Student: The target is an ArnR1-like winged helix-turn-helix protein from the TACK group of archaea, possibly just one domain of it. The site is a mostly helical surface that mixes hydrophobic and polar side chains, and the binder is a nanobody, numbered sequentially along its chain.

Target: MFRKISMSQRRSNIEIVAEILRIAKKGAKKTRIVYGANLNFKMLGEYLAKLEKAGLVVRSQNNGGLIKTTEKGKEYLQQFYGLKKFGVA

Starting design: EVQLVESGGGVVQPGRSLRLSCAASGFTISDYFMHWVRQAPGKGLEWIGNIVSDDLINYNPSLKSLVTISRDDSTNTLYLQMNSLRAEDTAIYYCARGGSPYSPGGKLFSYWGKGTLVTVSS

Predicted structure:
Amino acid sequence: MFRKISMSQRRSNIEIVAEILRIAKKGAKKTRIVYGANLNFKMLGEYLAKLEKAGLVVRSQNNGGLIKTTEKGKEYLQQFYGLKKFGVA
Amino acid sequence: EVQLVESGGGVVQPGRSLRLSCAASGFTISDYFMHWVRQAPGKGLEWIGNIVSDDLINYNPSLKSLVTISRDDSTNTLYLQMNSLRAEDTAIYYCARGGSPYSPGGKLFSYWGKGTLVTVSS
């Protein structure tokens, strides 16, 4: 049919961030985010550090607790969905 | 009154770099997700990227290697750095105010500047 099987099916950073935030809306452990967003723990760690610094997620315990999307993170998600409707993401 | 004023456009040769500015007034730029959008002649709008914070800046994947977005909160100004410009980068470039955590449920782009024209021509 076409090149749907192309090895260039990588998601953009904005898509990966949106998936993490969606999964963590009501709180999620790292393992659920890894499997749900199709990541590995190293990648997730790098994303979570950036998202936490930007104020999009918080941790409910020290280093191993639930990851939860903040109100800023939920607004980020709404902007992402708006961009998808706009036809750019 | 909310205003966004783009500047820095002009005629440039292919392969050159250009930095665009967007001066914001009537609001604090860091309270909003700020966007750059462009429109080539006869084409639709193309989203370039946005800045959520100094640590989280998102780009249209097709433009990521060509552009850099930044802002200066002390001057309330958004920037777009463009490198290795090509003829297809000829467009009117707009900055736009996006959403805010303090006013959820708003439009994707609540205010627009008048734009600044970039022409890439040999």
């Amino acid at each position: 049919m076409f090149r749907k099987i192309s090895m260039s099916q990588r998601r953009s950073n904005i898509e990966i961030v949106a998936e993490i935030l969606r999964i963590a809306k009501k709180g999620a452990k790292k393992t659920r985010i890894v499997y749900g967003a199709n990541l590995n723990f190293k990648m997730l760690g790098e994303y979570l550090a950036k998202l936490e610094k930007a104020g999009l997620v918080v941790r409910s315990q020290n280093n191993g607790g639930l990851i939860k999307t903040t109100e800023k993170g939920k607004e980020y998600l709404q902007q992402f969905y708006g961009l998808k409707k706009f036809g750019v993401a | 009154e909310v205003q966004l004023v783009e500047s820095g456009g002009g005629v440039v040769q292919p392969g050159r770099s250009l930095r665009l500015s967007c001066a914001a007034s009537g609001f604090t730029i860091s309270d909003y997700f700020m966007h750059w959008v462009r429109q080539a002649p006869g084409k639709g709008l193309e989203w370039i990227g946005n800045i959520v914070s100094d640590d989280l800046i998102n780009y249209n994947p097709s433009l990521k290697s060509l552009v850099t977005i930044s802002r200066d909160d002390s001057t309330n100004t958004l920037y777009l750095q463009m490198n290795s410009l090509r003829a297809e980068d000829t467009a009117i470039y707009y900055c736009a105010r996006g959403g805010s955590p303090y006013s959820p449920g708003g439009k994707l782009f609540s205010y627009w500047g008048k734009g600044t024209l970039v022409t890439v021509s040999s």

How should I read the outcomes?

Tutor: The structures are modelled, and every effect on binding is an estimate that no experiment has checked. Each step mutates the binder and is compared with the working design, the best so far.

Student: Binder H35 hydrogen-bonds to target Q79. What does H35→M do?

Tutor: It is predicted to be strongly deleterious, leaving no reliable binding pose. Methionine cannot replace histidine's hydrogen bond, which probably matters here. The starting design stays.

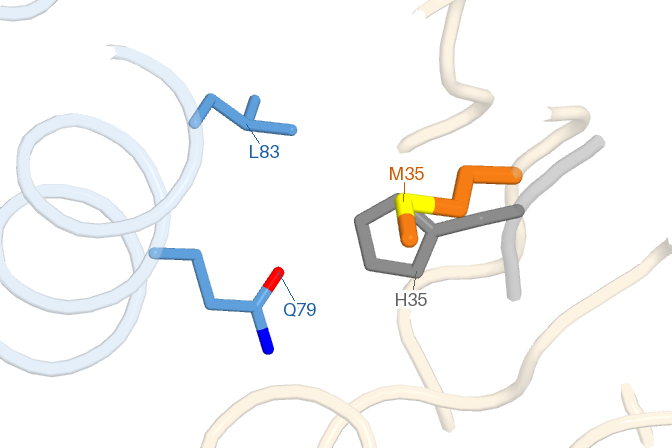
H35→M near target Q79 and L83, with the old side chain gray, the new one orange and target residues blue. The close-ups each come from a single predicted structure, whose polar contacts are dashed; the text goes by what most predictions agree on, which may be fewer bonds.

Student: F33, in CDR1, rests against target K72, E75, Y76 and Q79. What about F33→D?

Tutor: The calculation heavily disfavors it and finds no convincing pose. Aspartate likely gives up the ring's broad packing while bringing negative charge near target E75.

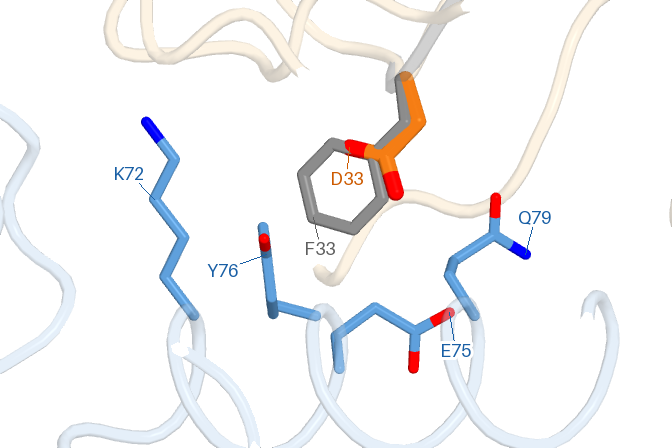
F33→D, laid onto the earlier pose, with target K72, E75, Y76 and Q79.

Student: N58, in CDR2, touches target I14 and Y76 and hydrogen-bonds to the latter. And N58→W?

Tutor: The modelled interaction gets much weaker, with no dependable pose. Tryptophan may simply be too bulky for this space.

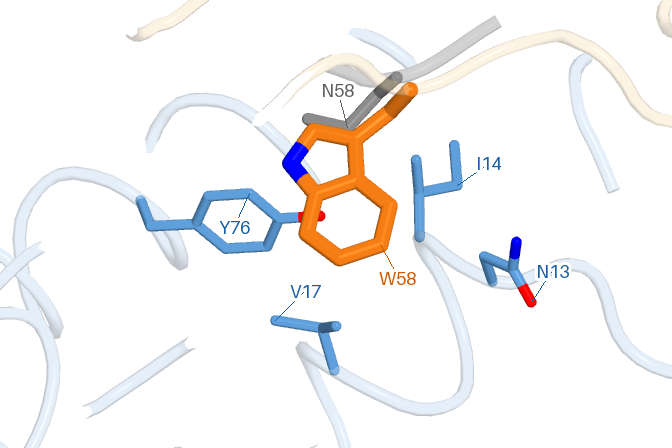
N58→W beside target N13, I14, V17 and Y76.

Student: What about N58→M/P101→E/G105→T? Besides N58's contacts, CDR3's P101 lies against target K72, and G105 grazes target E75.

Tutor: The set is predicted to be neutral and is not kept. The pose shifts: M58 meets target N13, I14, V17 and Y76, while E101 and T105 make no lasting contact. Binder N50 now hydrogen-bonds to target Y76, perhaps offsetting contacts lost elsewhere in CDR2.

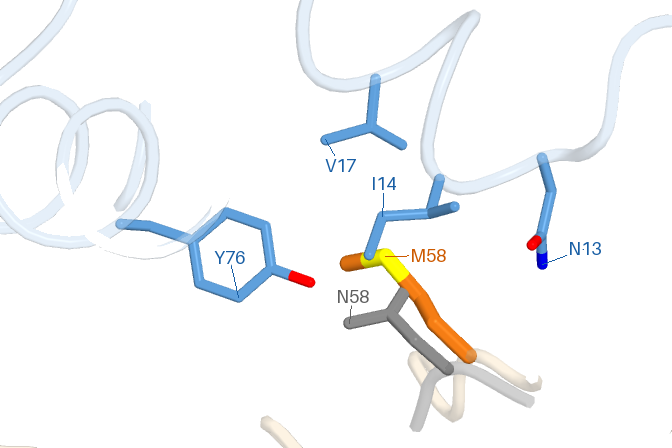
N58→M beside target N13, I14, V17 and Y76.

Student: S53, in CDR2, only brushes target A54 and K72. How does S53→R fare?

Tutor: It is strongly disfavored by the calculation, and the pose becomes uncertain. A long cation may be crowded here and repelled by target K72.

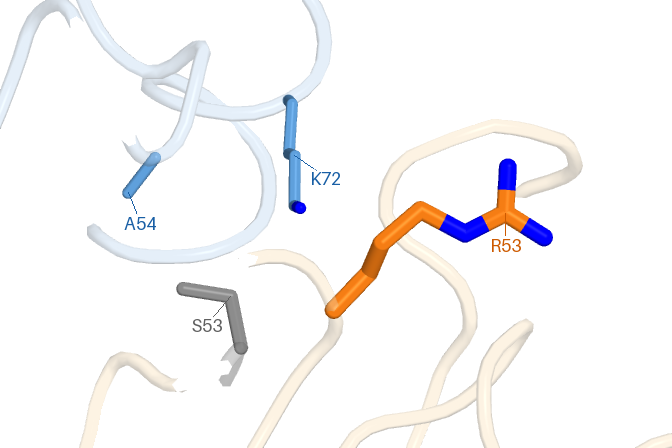
S53→R, laid onto the earlier pose, with target A54 and K72.

Student: Binder L56 sits against target K50, A54, L56 and Y76, N58 bonds to target Y76, and CDR3's S100 skims target E75. What does L56→I/N58→D/S100→D do?

Tutor: The modelled interaction gets far weaker, without a trustworthy pose. Altered branching or added negative charge could be responsible, but their effects cannot be separated.

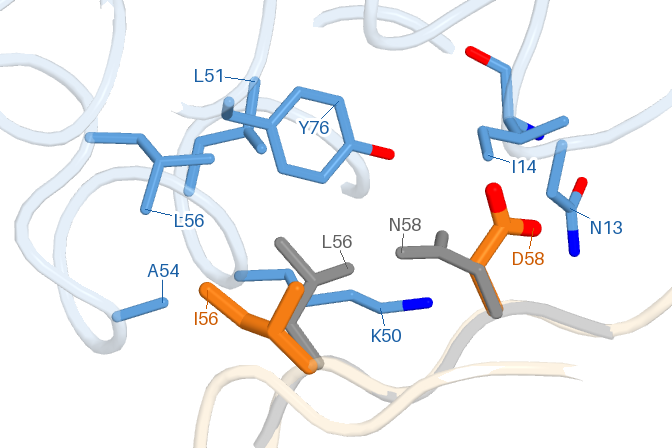
L56→I/N58→D, laid onto the earlier pose, with target residues including I14, A54, L56 and Y76.

Student: G98, in CDR3, hardly reaches target Q79. And G98→T?

Tutor: That is predicted to be deleterious. T98 does contact target Q79, but the pose shifts and binder L56 loses target A54, L56 and Y76. The added side chain may push CDR2 out of place.

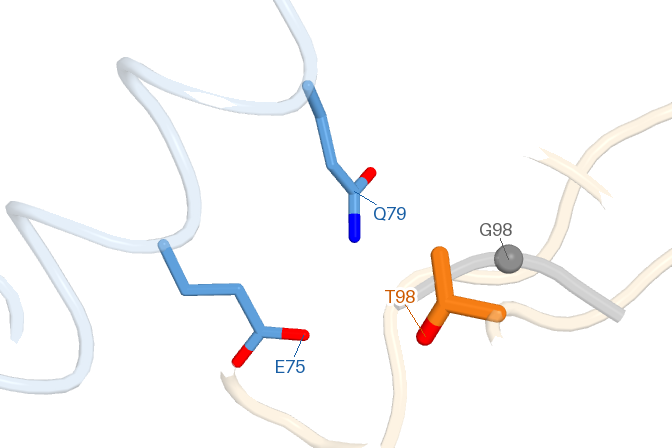
G98→T near target E75 and Q79.

Student: L108, in CDR3, nestles among target Q79, G82, L83 and F86. What happens with L108→Y?

Tutor: The calculation strongly disfavors it, and no clear pose emerges. Target G82 probably leaves a hollow in the helix surface that fits leucine but not tyrosine.

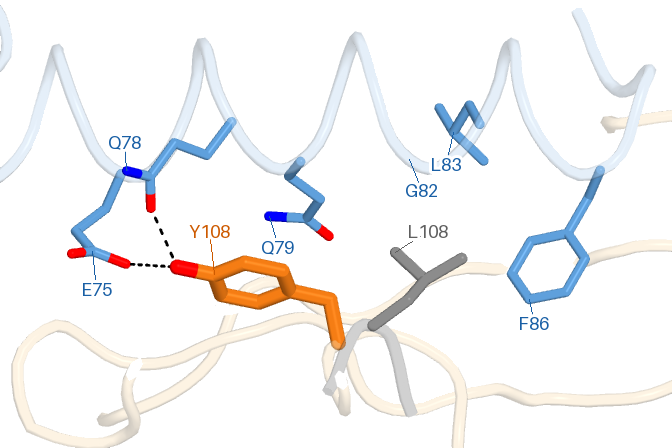
L108→Y with target residues including Q79, G82, L83 and F86.

Student: Back in CDR2, where binder L56 meets target K50, A54, L56 and Y76, what about L56→F?

Tutor: It is predicted to be beneficial and enters the working design. F56 keeps those contacts and adds target V17 and L51, so this largely hydrophobic pocket may suit a longer reach than leucine's. Framework V37 and W47 also pick up target F86 and I14, respectively, and binder L108 gains a backbone hydrogen bond with target Q79.

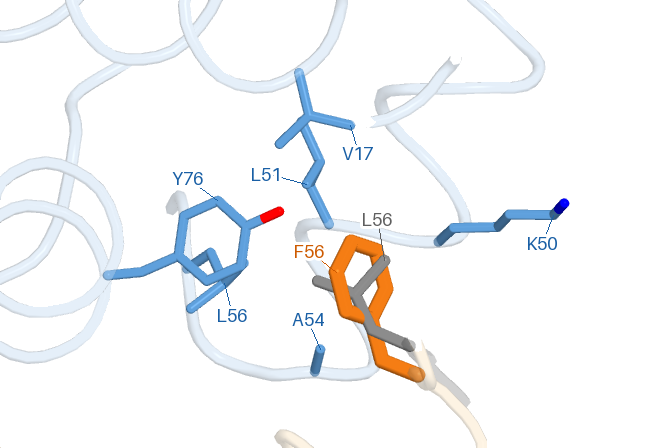
L56→F among target V17, K50, L51, A54, L56 and Y76.

Student: Binder D55 forms a salt bridge with target K53, P101 touches target K72, and P104 grazes target E75. What of D55→T/P101→N/P104→S?

Tutor: The modelled interaction gets stronger, and all three are carried forward. T55 still touches target K53 without the salt bridge, and N101 stays against K72. S104 hydrogen-bonds to target E71 and contacts K74 and E75. Replacing the prolines may let CDR3 settle along the helix, though no single mutation can be credited.

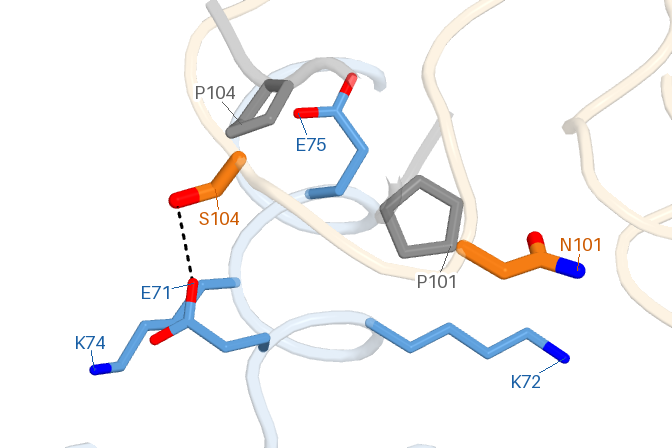
P101→N/P104→S beside target E71, K72, K74 and E75.

Student: Binder L108 now has that backbone bond, along with its packing around target G82. How does L108→Y fare in this setting?

Tutor: Again it is predicted to be severely deleterious, with no reliable pose. The repeat suggests a local problem of fit.

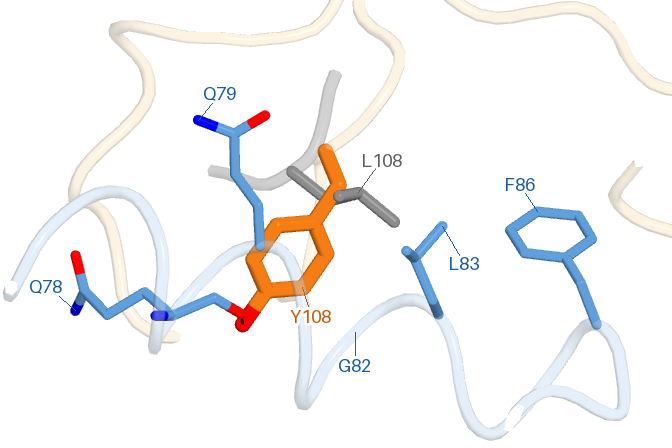
L108→Y near target Q78, Q79, G82, L83 and F86.

Student: And D31→K/F56→L/L108→Y? CDR1's D31 has no stable contact, F56 fills its pocket, and L108 lies over target G82.

Tutor: The calculation heavily disfavors the set and cannot place the binder with confidence. Tyrosine at 108 could explain that alone, and leucine at 56 undoes a predicted gain, so little can be said about K31.

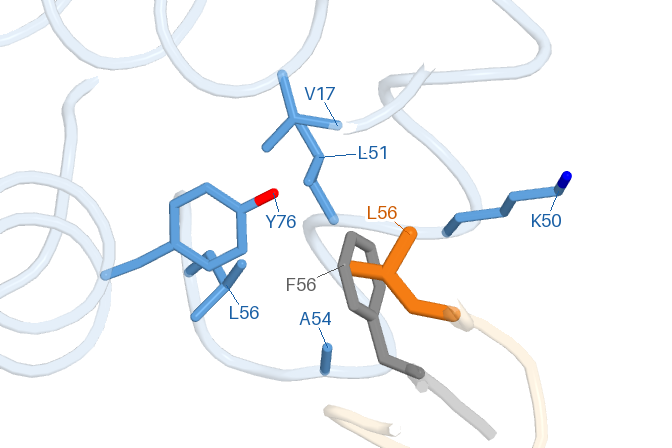
F56→L among target V17, K50, L51, A54, L56 and Y76.

Student: Binder F33 covers target K72, E75, Y76 and Q79. In CDR3, G99 skims target E75 and Q79, and G106 skims E75. What does F33→W/G99→H/G106→N do?

Tutor: The modelled interaction gets much weaker. H99 hydrogen-bonds to target E75, but W33 retains only Y76 and Q79, and N106 has no steady partner. Binder H35 loses its bond to target Q79, and CDR2 loses some packing. The added bulk plausibly disturbs the central fit, despite new contacts elsewhere.

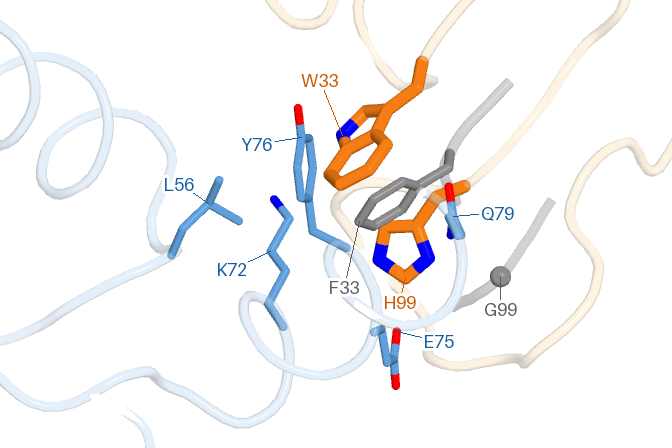
F33→W/G99→H near target L56, K72, E75, Y76 and Q79.

Student: Binder S53 still only brushes target A54 and K72. What about S53→D?

Tutor: It is predicted to be deleterious. D53 touches target A54 and forms a salt bridge with K72, but target Y76 loses its packing with binder V52 and its hydrogen bond with N58. Since both charges are disfavored at 53, small size may matter more.

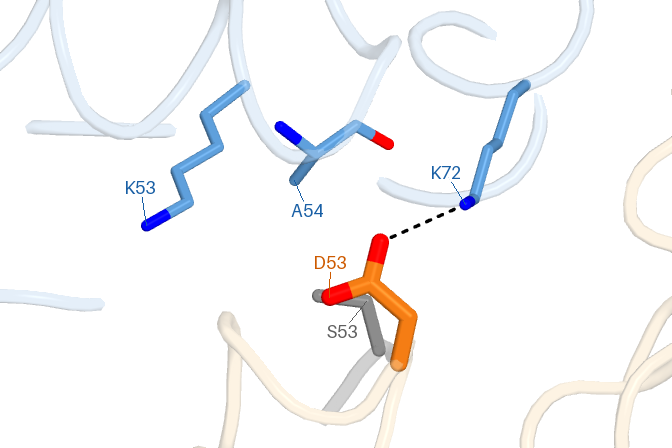
S53→D beside target K53, A54 and K72.

Student: Binder F56 contacts target V17, K50, L51, A54, L56 and Y76. And F56→M?

Tutor: The prediction is neutral, so F56 stays. M56 touches only target A54 and Y76, and the contacts don't explain why it holds up.

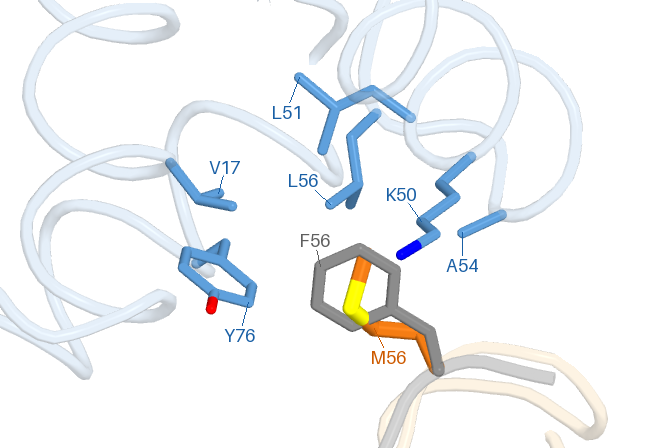
F56→M among target V17, K50, L51, A54, L56 and Y76.

Student: F109, in CDR3, leans on target F86. What does F109→W do?

Tutor: It is favored by the calculation and joins the working design. W109 reaches both target L83 and F86, so the larger ring probably covers this hydrophobic patch better. Binder V52 also gains target L56, and N101 forms a backbone-to-backbone hydrogen bond with target K72.

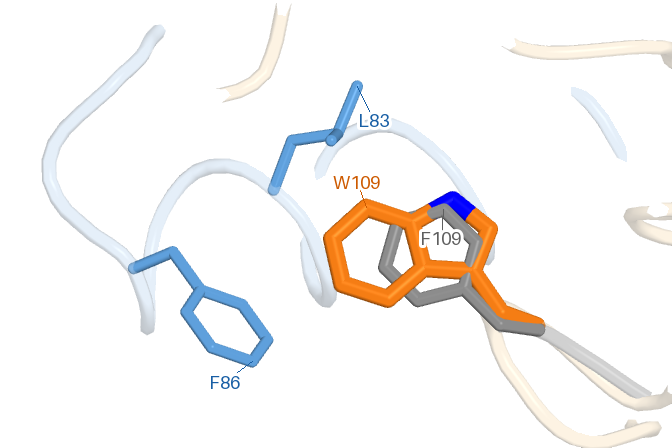
F109→W beside target L83 and F86.

Student: What about F33→L/Y59→F/G98→S? F33 lies on the target helix around Y76, while Y59 and G98 just graze target I14 and Q79, respectively.

Tutor: The set is predicted to be strongly deleterious, leaving the pose unresolved. Losing the ring at 33 or crowding position 98 would fit earlier steps, but neither is isolated here.

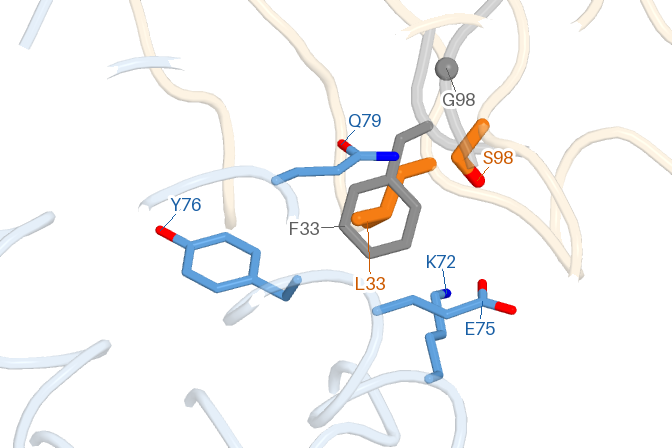
F33→L/G98→S near target K72, E75, Y76 and Q79.

Student: Binder H35 bonds to target Q79, N101 to target K72, and L108 contacts target Q79, G82, L83 and F86. How does H35→T/N101→D/L108→K fare?

Tutor: The modelled interaction gets far weaker, with no credible pose. Losing histidine's bond and placing a charge on a hydrophobic patch are both plausible causes.

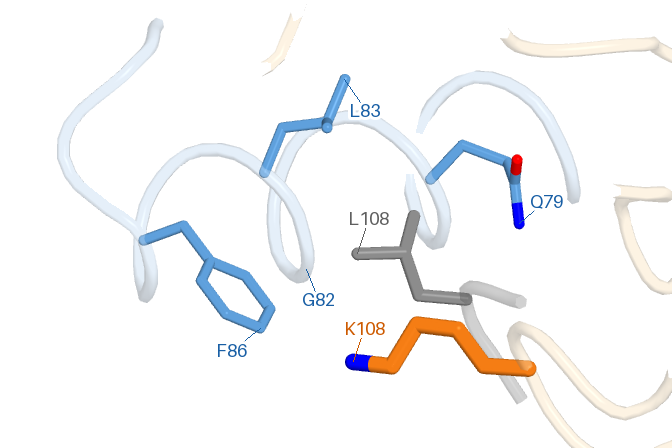
L108→K, laid onto the earlier pose, with target Q79, G82, L83 and F86.

Student: Which design comes out best overall?

Tutor: The one carrying D55→T/L56→F/P101→N/P104→S/F109→W. The calculation favors it greatly over the start and models its interface with confidence.

Final design: EVQLVESGGGVVQPGRSLRLSCAASGFTISDYFMHWVRQAPGKGLEWIGNIVSDTFINYNPSLKSLVTISRDDSTNTLYLQMNSLRAEDTAIYYCARGGSNYSSGGKLWSYWGKGTLVTVSS

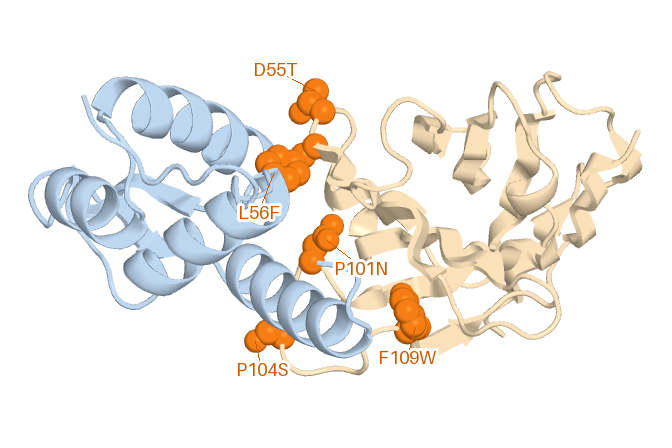
The final complex, with the target pale blue, the binder pale orange and the side chains that differ from the start as orange spheres.

Student: So what does this target want from a binder?

Tutor: The predictions favor a close fit around target Y76 and Q79. The binder supplies it with a phenyl ring at 33, a hydrogen-bonding histidine at 35 and asparagine at 58, although methionine at 58 is tolerated in one combination.

On either side, they favor hydrophobic packing: phenylalanine or methionine at binder 56 near target A54 and Y76, and leucine at 108 with tryptophan at 109 against target L83 and F86, supported by framework W47. Small polar residues replacing the CDR3 prolines are favored together with T55.

The predictions argue against tyrosine at 108, tryptophan at 58, charge at 33 or 53, and added bulk at 98. A new salt bridge or hydrogen bond does not appear to pay when the existing contacts with target Y76 or Q79 are given up for it.